# Tuning an antibody against ribosomal protein bS6

The starting design was an antibody Fv seated against a helix and a neighbouring strand of small ribosomal subunit protein bS6 from Thermotoga maritima. Every structure and effect reported here comes from prediction, not measurement.

Target sequence: MAYVKERIYESMFIIAPNVPEEERENLVERVKKIIEERVKGKIDKVERMGMRKFAYEIKKFNEGDYTVIYFRCDGQNLQELENFYRVTPEIIRWQTFRRFDLEKKERKAQREKAAAEATESSEGGSED

Starting design: VH: EVQLVESGGGLVQPGGSLRLSCAASGFTFSDFLMNWVRQAPGKGLEWVGQILDKFYEYTTHYAESVKGRFTISRDDSKNSLYLQMNSLKTEDTAVYYCARFNLFLPPYFYWGQGTTVTVSS VL: DIVMTQTPLSLSVTPGQPASISCKSSQSLVNSVGQSYLNWVLQKPGQSPQRLIYEASNLDSGVPDRFSGSGSGTDFTLKISRVEAEDVGVYYCMQDLRGWTFGQGTKLEIK

Predicted complex (target, then binder):
């Protein structure tokens, strides 16, 4: 039986500025539910970046409400999130990608913690 | 085998109404999203609109040219797709096709034979 | 709405010669893994449309390898390396990122 390694993803999406704020909040909650329930992801962080201006017009808008979500999953059901964005007209742009750099940092931190614990145990044993 | 059969086309005057049907068989209709596509005489293909499945709450989307005049609905218990057309214009004259699709797969064009709608005085 | 623009709208080709059709999208069709929501569809005379190419460059089952697709994002090309009589018809590019939008069509005829 093969095991599936946990991966770290970042998903950014932009909600159209003509969507009322309450509905924008509801949309963010729906994205979170899709990630948790359909993608089977665990959310690490939700960054509400707020209304930001574009360098170019997007669907005749000059700005939009940005959100970035960091989450972990095995990667097998990511299409569920993509499809939600595709069928939600209020979300005018999105991009999801794997954060290999964050995965590397986490593995390094875990190795360093394990090494420190091994050294501490050895030092404690030698003092007496 | 997969089959989609359109019906309900005919001759109607401008400003009139018509309801098209699409009967589906050979697949689990409720698992698929559905499109209406039309082709005016001697012209290209034009997407009319879509209806999503139950998971997406049967949400509909429409081409700008028909928004507010056309309504798409479906009845999963009858394996049927519908297009209600109101305030018809001569520009709506076309052969109308239904097509199924799935968001997890590249689009696979399972087209019906079409039903002809003629809008003229 | 996503607008799809094809050029040329008509081609007349001597059998055995190549053909090329351009398609441009008003917005990017590429996903996060580099796949494009772009399809090429052929409607032969008197027939229903059928898919030739999906995801910009993948030939559908049973499509001759003289057909090829290329491009990403907003600019796409369909090529036929050697046109045959059976290739006559109208070629459409079609996006499926959000709903379906067809290009105007390119009518291919044999000289």
């Amino acid at each position: 039986m093969a095991y599936v390694k946990e991966r770290i993803y970042e998903s950014m999406f932009i909600i159209a500025p003509n969507v009322p704020e309450e509905e924008r909040e509801n949309l963010v909650e729906r994205v979170k539910k899709i990630i948790e329930e359909r993608v089977k992801g665990k959310i690490d962080k939700v960054e509400r970046m707020g209304m930001r201006k574009f360098a170019y017009e997007i669907k005749k808008f000059n700005e939009g409400d940005y959100t970035v979500i960091y989450f972990r999953c095995d990667g097998q059901n990511l299409q569920e999130l993509e499809n939600f964005y595709r069928v939600t007209p209020e979300i005018i742009r999105w991009q999801t990608f794997r954060r290999f750099d964050l995965e590397k940092k986490e593995r390094k931190a875990q190795r360093e913690k394990a090494a420190a614990e091994a050294t501490e145990s050895s030092e404690g044993g030698s003092e007496d | 085998e997969v089959q989609l059969v359109e019906s309900g086309g005919g001759l109607v005057q401008p400003g009139g109404s018509l309801r098209l049907s699409c009967a589906a068989s050979g697949f689990t209709f409720s698992d698929f999203l559905m499109n209406w596509v039309r082709q005016a005489p001697g012209k290209g293909l034009e997407w009319v609109g879509q209806i999503l499945d139950k998971f997406y709450e049967y949400t509909t989307h429409y081409a700008e040219s028909v928004k507010g005049r056309f309504t798409i609905s479906r009845d999963d218990s009858k394996n049927s797709l519908y297009l209600q057309m109101n305030s018809l214009k001569t520009e709506d004259t076309a052969v109308y096709y239904c097509a199924r699709f799935n968001l997890f797969l590249p689009p696979y064009f399972y087209w019906g034979q079409g039903t002809t709608v003629t809008v003229s005085s | 709405d996503i607008v799809m623009t094809q050029t040329p709208l008509s081609l007349s080709v001597t059998p055995g010669q190549p053909a090329s059709i351009s398609c441009k999208s008003s917005q990017s069709l590429v996903n996060s893994v580099g796949q494009s929501y772009l399809n090429w569809v052929l409607q032969k005379p008197g027939q229903s449309p059928q898919r030739l190419i999906y995801e910009a460059s993948n030939l559908d089952s049973g499509v001759p390898d003289r057909f090829s697709g290329s491009g990403s994002g907003t600019d796409f090309t369909l090529k036929i390396s050697r046109v045959e009589a059976e290739d006559v018809g109208v070629y459409y590019c079609m996006q499926d990122l959000r709903g379906w939008t067809f290009g105007q069509g390119t009518k291919l005829e044999i000289k």

Numbering runs sequentially along each chain. Binder residues are labelled VH or VL, and all others belong to the target.

Target Arg86 lay at the centre, forming a salt bridge with VL Asp96 and backbone hydrogen bonds with both CDR3 loops. On one side, VH Leu52, VH Tyr56 and VH Leu103 gathered around Val87. On the other, the light chain reached the strand at Trp94 and Thr96.

## CDR-H3 and CDR-L1 along the helix

The first candidate combined VH L105P with VL N31S. The leucine had no lasting contact with the target, and the asparagine only grazed Glu82. Set against the start, this variant was a stronger predicted binder, and both changes were kept. The serine still only grazed Glu82, while the proline rested against Gln79. That contact or a stiffer loop may have helped, though neither change was tested alone.

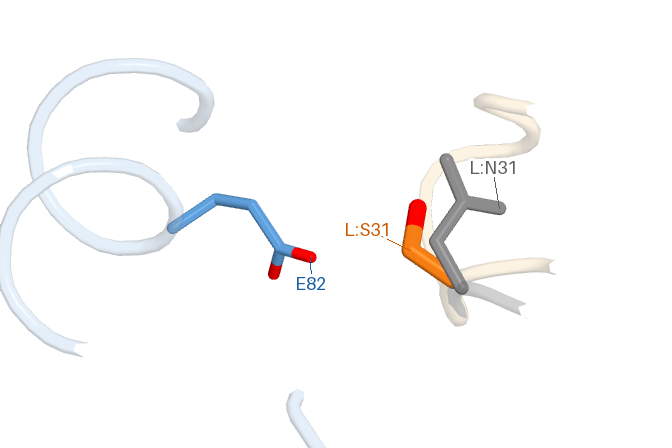
VL N31S beside target Glu82, with the old side chain gray, the new one orange and the target blue. Each close-up shows one of several predicted models, with close polar atoms joined by dashes; the description keeps to bonds found in a majority of the models.

Next came VH L103Y with VL S32L/L97Q. VH Leu103 had covered Asn83 and Val87, VL Ser32 had hydrogen-bonded to the Thr96 backbone, and VL Leu97 had lain against Arg86 and Trp94. Predicted affinity worsened sharply relative to the best design so far. The tyrosine kept only Asn83, losing Val87 and a backbone bond to Arg86. VL Leu32 traded its hydrogen bond for packing, and the glutamine left Trp94. Any of these losses could have contributed.

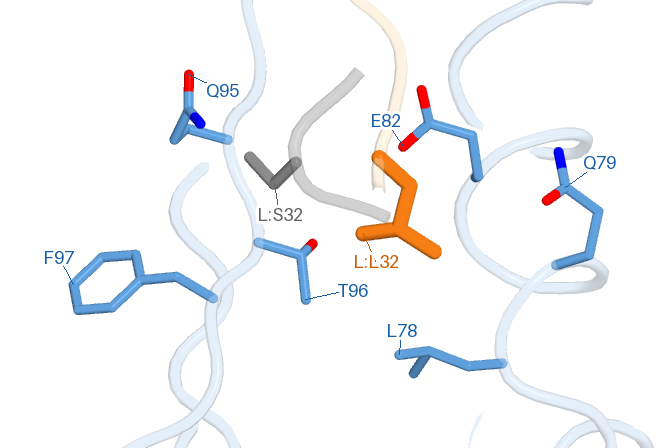
VL S32L among target Leu78, Glu82, Thr96 and Phe97.

VH F104H with VL Y37V replaced a phenylalanine lying across Gln79 and Glu80, and a tyrosine that hydrogen-bonded to Gln79 and Glu82 while touching Arg86. As far as predicted binding went, the pair was highly detrimental. No reliable pose emerged, so there were no new contacts to read. Valine lacks tyrosine's reach and hydroxyl group, which offers one possible explanation.

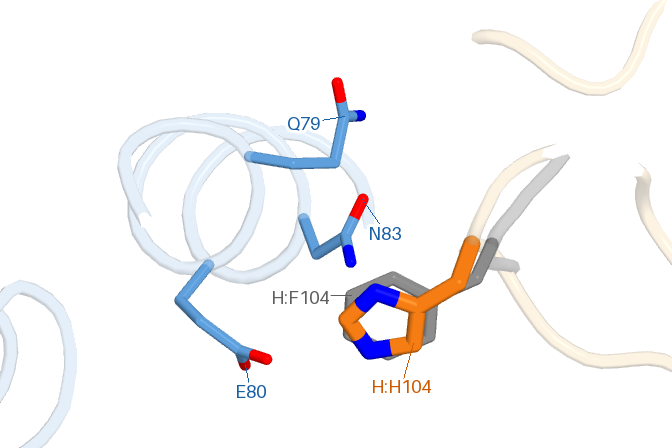
VH F104H with target Gln79, Glu80 and Asn83.

VH F104Q with VL V30L/G99L changed the same phenylalanine, plus two residues with no regular target contact. Against the best design so far, the variant was at a disadvantage in predicted binding. The glutamine hydrogen-bonded to Glu80, VL Leu30 stayed clear of the target, and VL Leu99 brushed Arg86. A polar bond may have been a poor substitute for the ring's packing, although hydrogen bonds also shifted across the light chain.

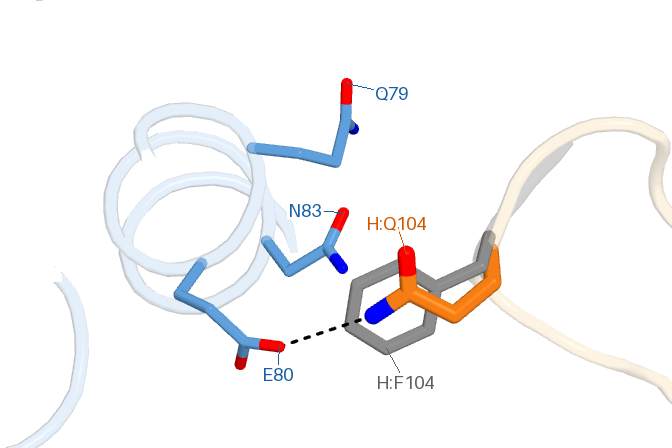
VH F104Q next to target Gln79, Glu80 and Asn83.

## The loops around target Arg86

VH L103S with VL L97W shrank the leucine over Asn83 and Val87 and enlarged the one against Arg86 and Trp94. Under these changes, computed affinity moved steeply downward, and the binder could not be placed with confidence. Serine offers little nonpolar surface to Val87, and tryptophan may have crowded its neighbours, but both ideas are conjecture.

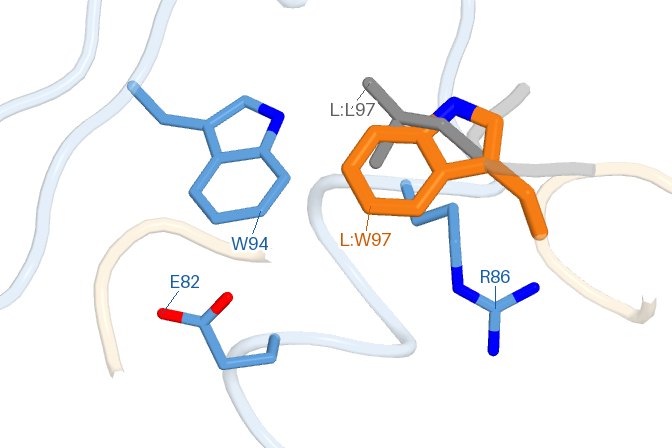
VL L97W with target Glu82, Arg86 and Trp94.

VL S31R/L97Y/R98L altered the serine near Glu82, the leucine on Arg86 and Trp94, and an arginine that hydrogen-bonded to the backbone of Tyr85, Arg86, Thr88 and Ile91. The takeaway was that predicted binding deteriorated greatly. The binder took a different pose, with VL Arg31 against Ala55 and neither new CDR-L3 residue holding the target. A leucine side chain cannot donate hydrogen bonds, so an anchor was plausibly lost.

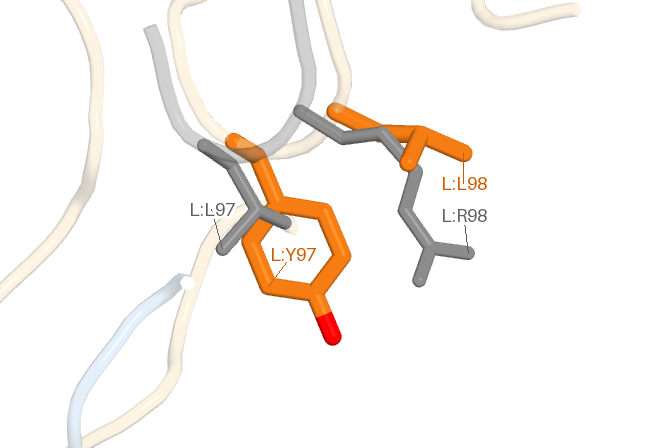
VL R98L/L97Y, with the old binder laid onto the new pose.

VH P105K with VL Q35H exchanged the proline resting on Gln79 and a glutamine that skimmed the same residue. This variant was a roughly equivalent predicted binder to the best design so far, and was not adopted. The lysine made no lasting contact, and the histidine still skimmed Gln79. New contacts elsewhere, including a hydrogen bond from VL Ser31 to Glu82, may have compensated, or the proline's packing may have mattered little.

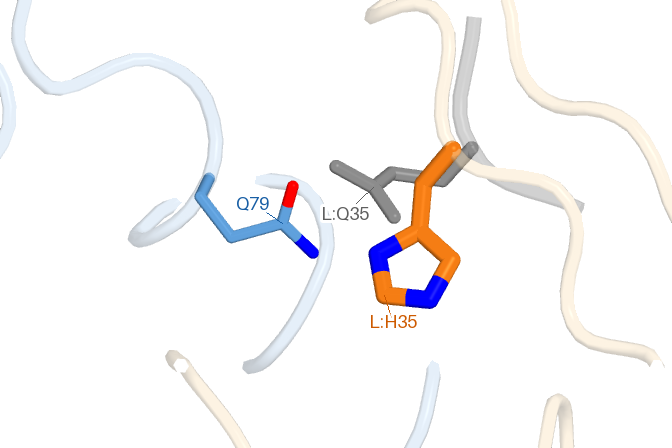
VL Q35H near target Gln79.

VL V33L/R98Q changed a valine just within reach of Leu78 and Gln79, and the backbone-binding arginine, which sat close to the positively charged Lys59. Predicted affinity improved slightly, making this the best design so far. The leucine settled against Leu78 and Glu82. The glutamine kept the bonds to the Tyr85, Thr88 and Ile91 backbone and added one to Lys59. Fuller packing, relief of charge repulsion or both could explain the gain.

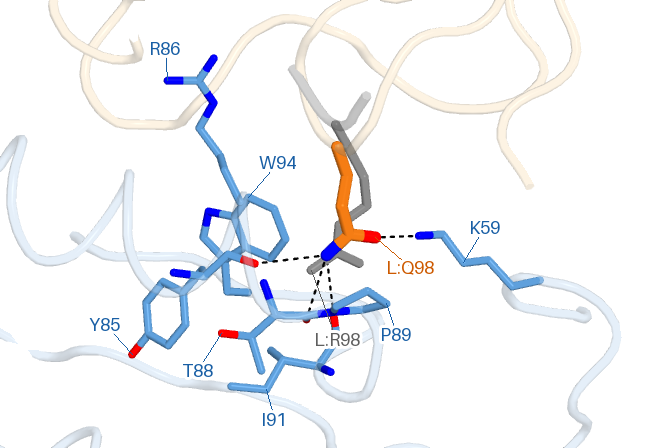
VL R98Q among target Lys59, Tyr85, Thr88, Ile91 and Trp94.

VH F101Q with VL L97E replaced a phenylalanine at the fringe of Arg86, and the leucine that touched Trp94 and bonded to Arg86 through its backbone. For predicted binding, the pair was about neutral and was not kept. The glutamine stayed peripheral, and the glutamate preserved both of the leucine's contacts. Its methylene groups apparently supplied enough surface for Trp94 despite the charged tip.

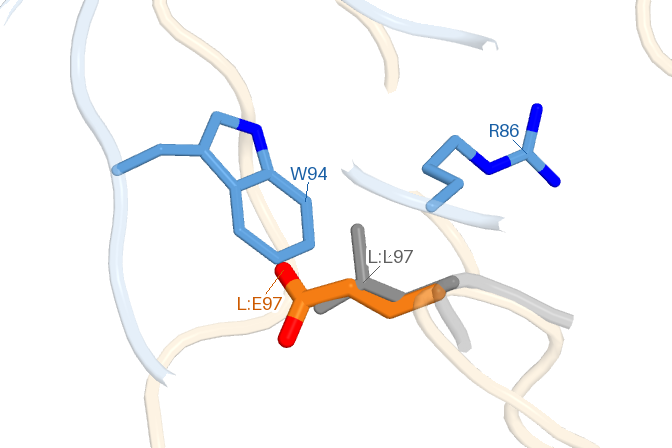
VL L97E beside target Arg86 and Trp94.

VH L103Y returned, now with VL Q27E/Q98D. Besides the leucine over Asn83 and Val87, this changed a glutamine loosely touching Lys59 and Arg93, and the glutamine bonded to Lys59 and the target backbone. In predicted binding, the advantage went to the best design so far by a wide margin. The variant had no dependable pose. Aspartate might suit Lys59 in charge, but it cannot donate hydrogen bonds to backbone carbonyls, and the tyrosine was also a suspect.

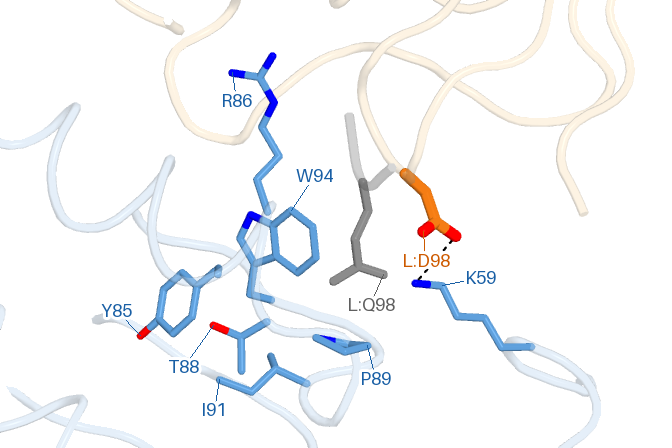
VL Q98D with target Lys59, Tyr85, Thr88 and Ile91.

## The heavy chain from target Gln79 to Val87

VH L33W/F104L with VL L97Q replaced a leucine grazing Val87, the phenylalanine on Gln79 and Glu80, and the leucine on Trp94. Under this combination, modelled affinity fell a long way. The tryptophan pressed against Asn83 and Val87, while VH Leu103 lost Asn83 and its backbone bond to Arg86, suggesting that the larger ring displaced it. VH Leu104 kept the phenylalanine's partners, but VL Gln97 again missed Trp94.

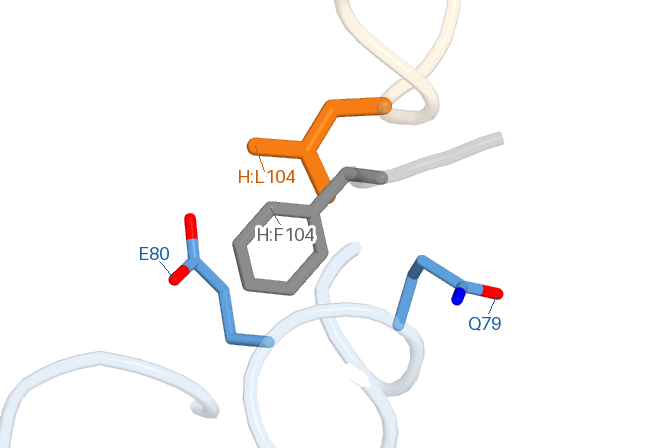
VH F104L by target Gln79 and Glu80, with the old binder laid onto the new pose.

VH F104M with VL L97E revisited the ring on Gln79 and Glu80 and the leucine on Trp94. The upshot was that predicted binding held roughly steady, and the best design so far stayed in place. Methionine touched only Gln79, and glutamate again retained Trp94. An aromatic ring therefore seemed dispensable at VH position 104.

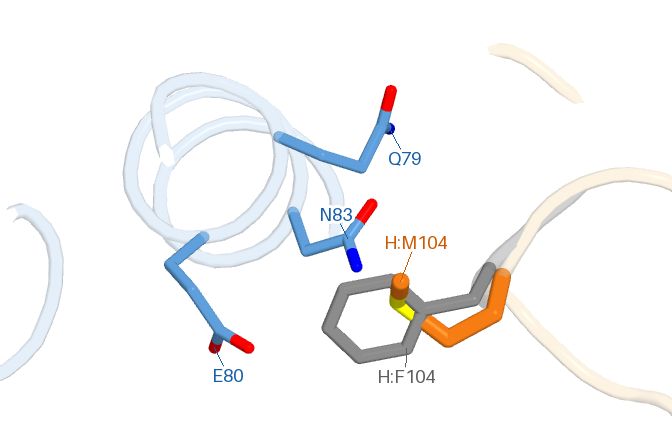
VH F104M alongside target Gln79, Glu80 and Asn83.

VH F55E/L103I with VL L97T changed a phenylalanine lying against Ile34 and Arg38, the leucine on Asn83 and Val87, and the leucine on Trp94. Set against the best design so far, this was a much weaker predicted binder. Its pose was too uncertain for contacts to explain why. Glutamate would be a poor partner for nonpolar Ile34, and isoleucine and threonine both branch close to the backbone, which might have disturbed the loops holding Arg86.

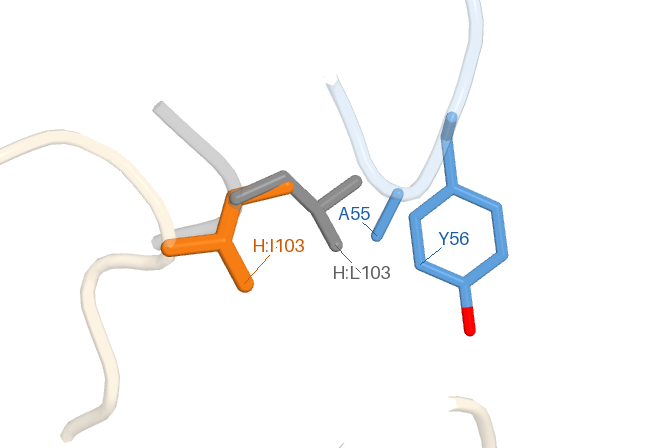
VH L103I with target Ala55 and Tyr56, the old binder laid onto the new pose.

VH E57L/F104M with VL G99L replaced a glutamate with no consistent target contact, the phenylalanine on Gln79 and Glu80, and a glycine that brushed Arg86. Predicted affinity improved slightly, and all three changes were kept. VH Leu57 just reached Arg30, the methionine lay on Gln79, and VL Leu99 met the nonpolar ring of Pro89. That added packing may have helped, but VL G99L had also appeared in a losing candidate, where it did not pack there.

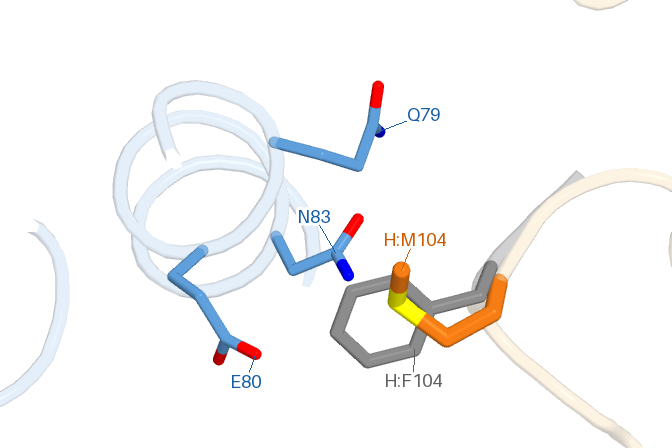
VH F104M near target Gln79, Glu80 and Asn83.

## The whole interface

That candidate was the overall best, carrying VH E57L/F104M/L105P and VL N31S/V33L/R98Q/G99L. Its interface was confidently modelled, and its predicted binding was far better than at the start.

Final design: VH: EVQLVESGGGLVQPGGSLRLSCAASGFTFSDFLMNWVRQAPGKGLEWVGQILDKFYLYTTHYAESVKGRFTISRDDSKNSLYLQMNSLKTEDTAVYYCARFNLMPPPYFYWGQGTTVTVSS VL: DIVMTQTPLSLSVTPGQPASISCKSSQSLVSSLGQSYLNWVLQKPGQSPQRLIYEASNLDSGVPDRFSGSGSGTDFTLKISRVEAEDVGVYYCMQDLQLWTFGQGTKLEIK

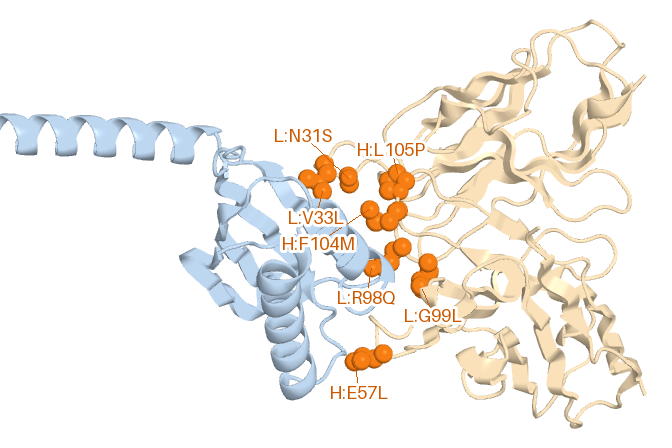
The final complex, with the target pale blue, the binder pale orange and side chains that differ from the start as orange spheres.

The predictions favor a binder built around target Arg86 and Val87. That means an acidic VL Asp96 for the salt bridge, VL Tyr37 to flank Arg86 and hydrogen-bond to Gln79 and Glu82, and nonpolar cover for Val87 from VH Leu52, VH Tyr56 and VH Leu103. Every candidate that replaced VH Leu103 fared far worse, though each carried other changes too.

Around that core, they favor a hydrogen-bond donor at VL position 98 for the target backbone, with neutral glutamine suiting nearby Lys59. VL position 97 appears to need a side chain that stays on Trp94, as leucine and glutamate did. Phenylalanine or methionine at VH position 104 can cover Gln79, while leucines at VL positions 33 and 99 extend the packing to Leu78 and Pro89.

The predictions discourage combinations that remove VL Tyr37 or VH Phe55, crowd VH Leu103, or take away the donor at VL position 98. They favor adding contacts at the rim while leaving the hold on Arg86 and Val87 intact.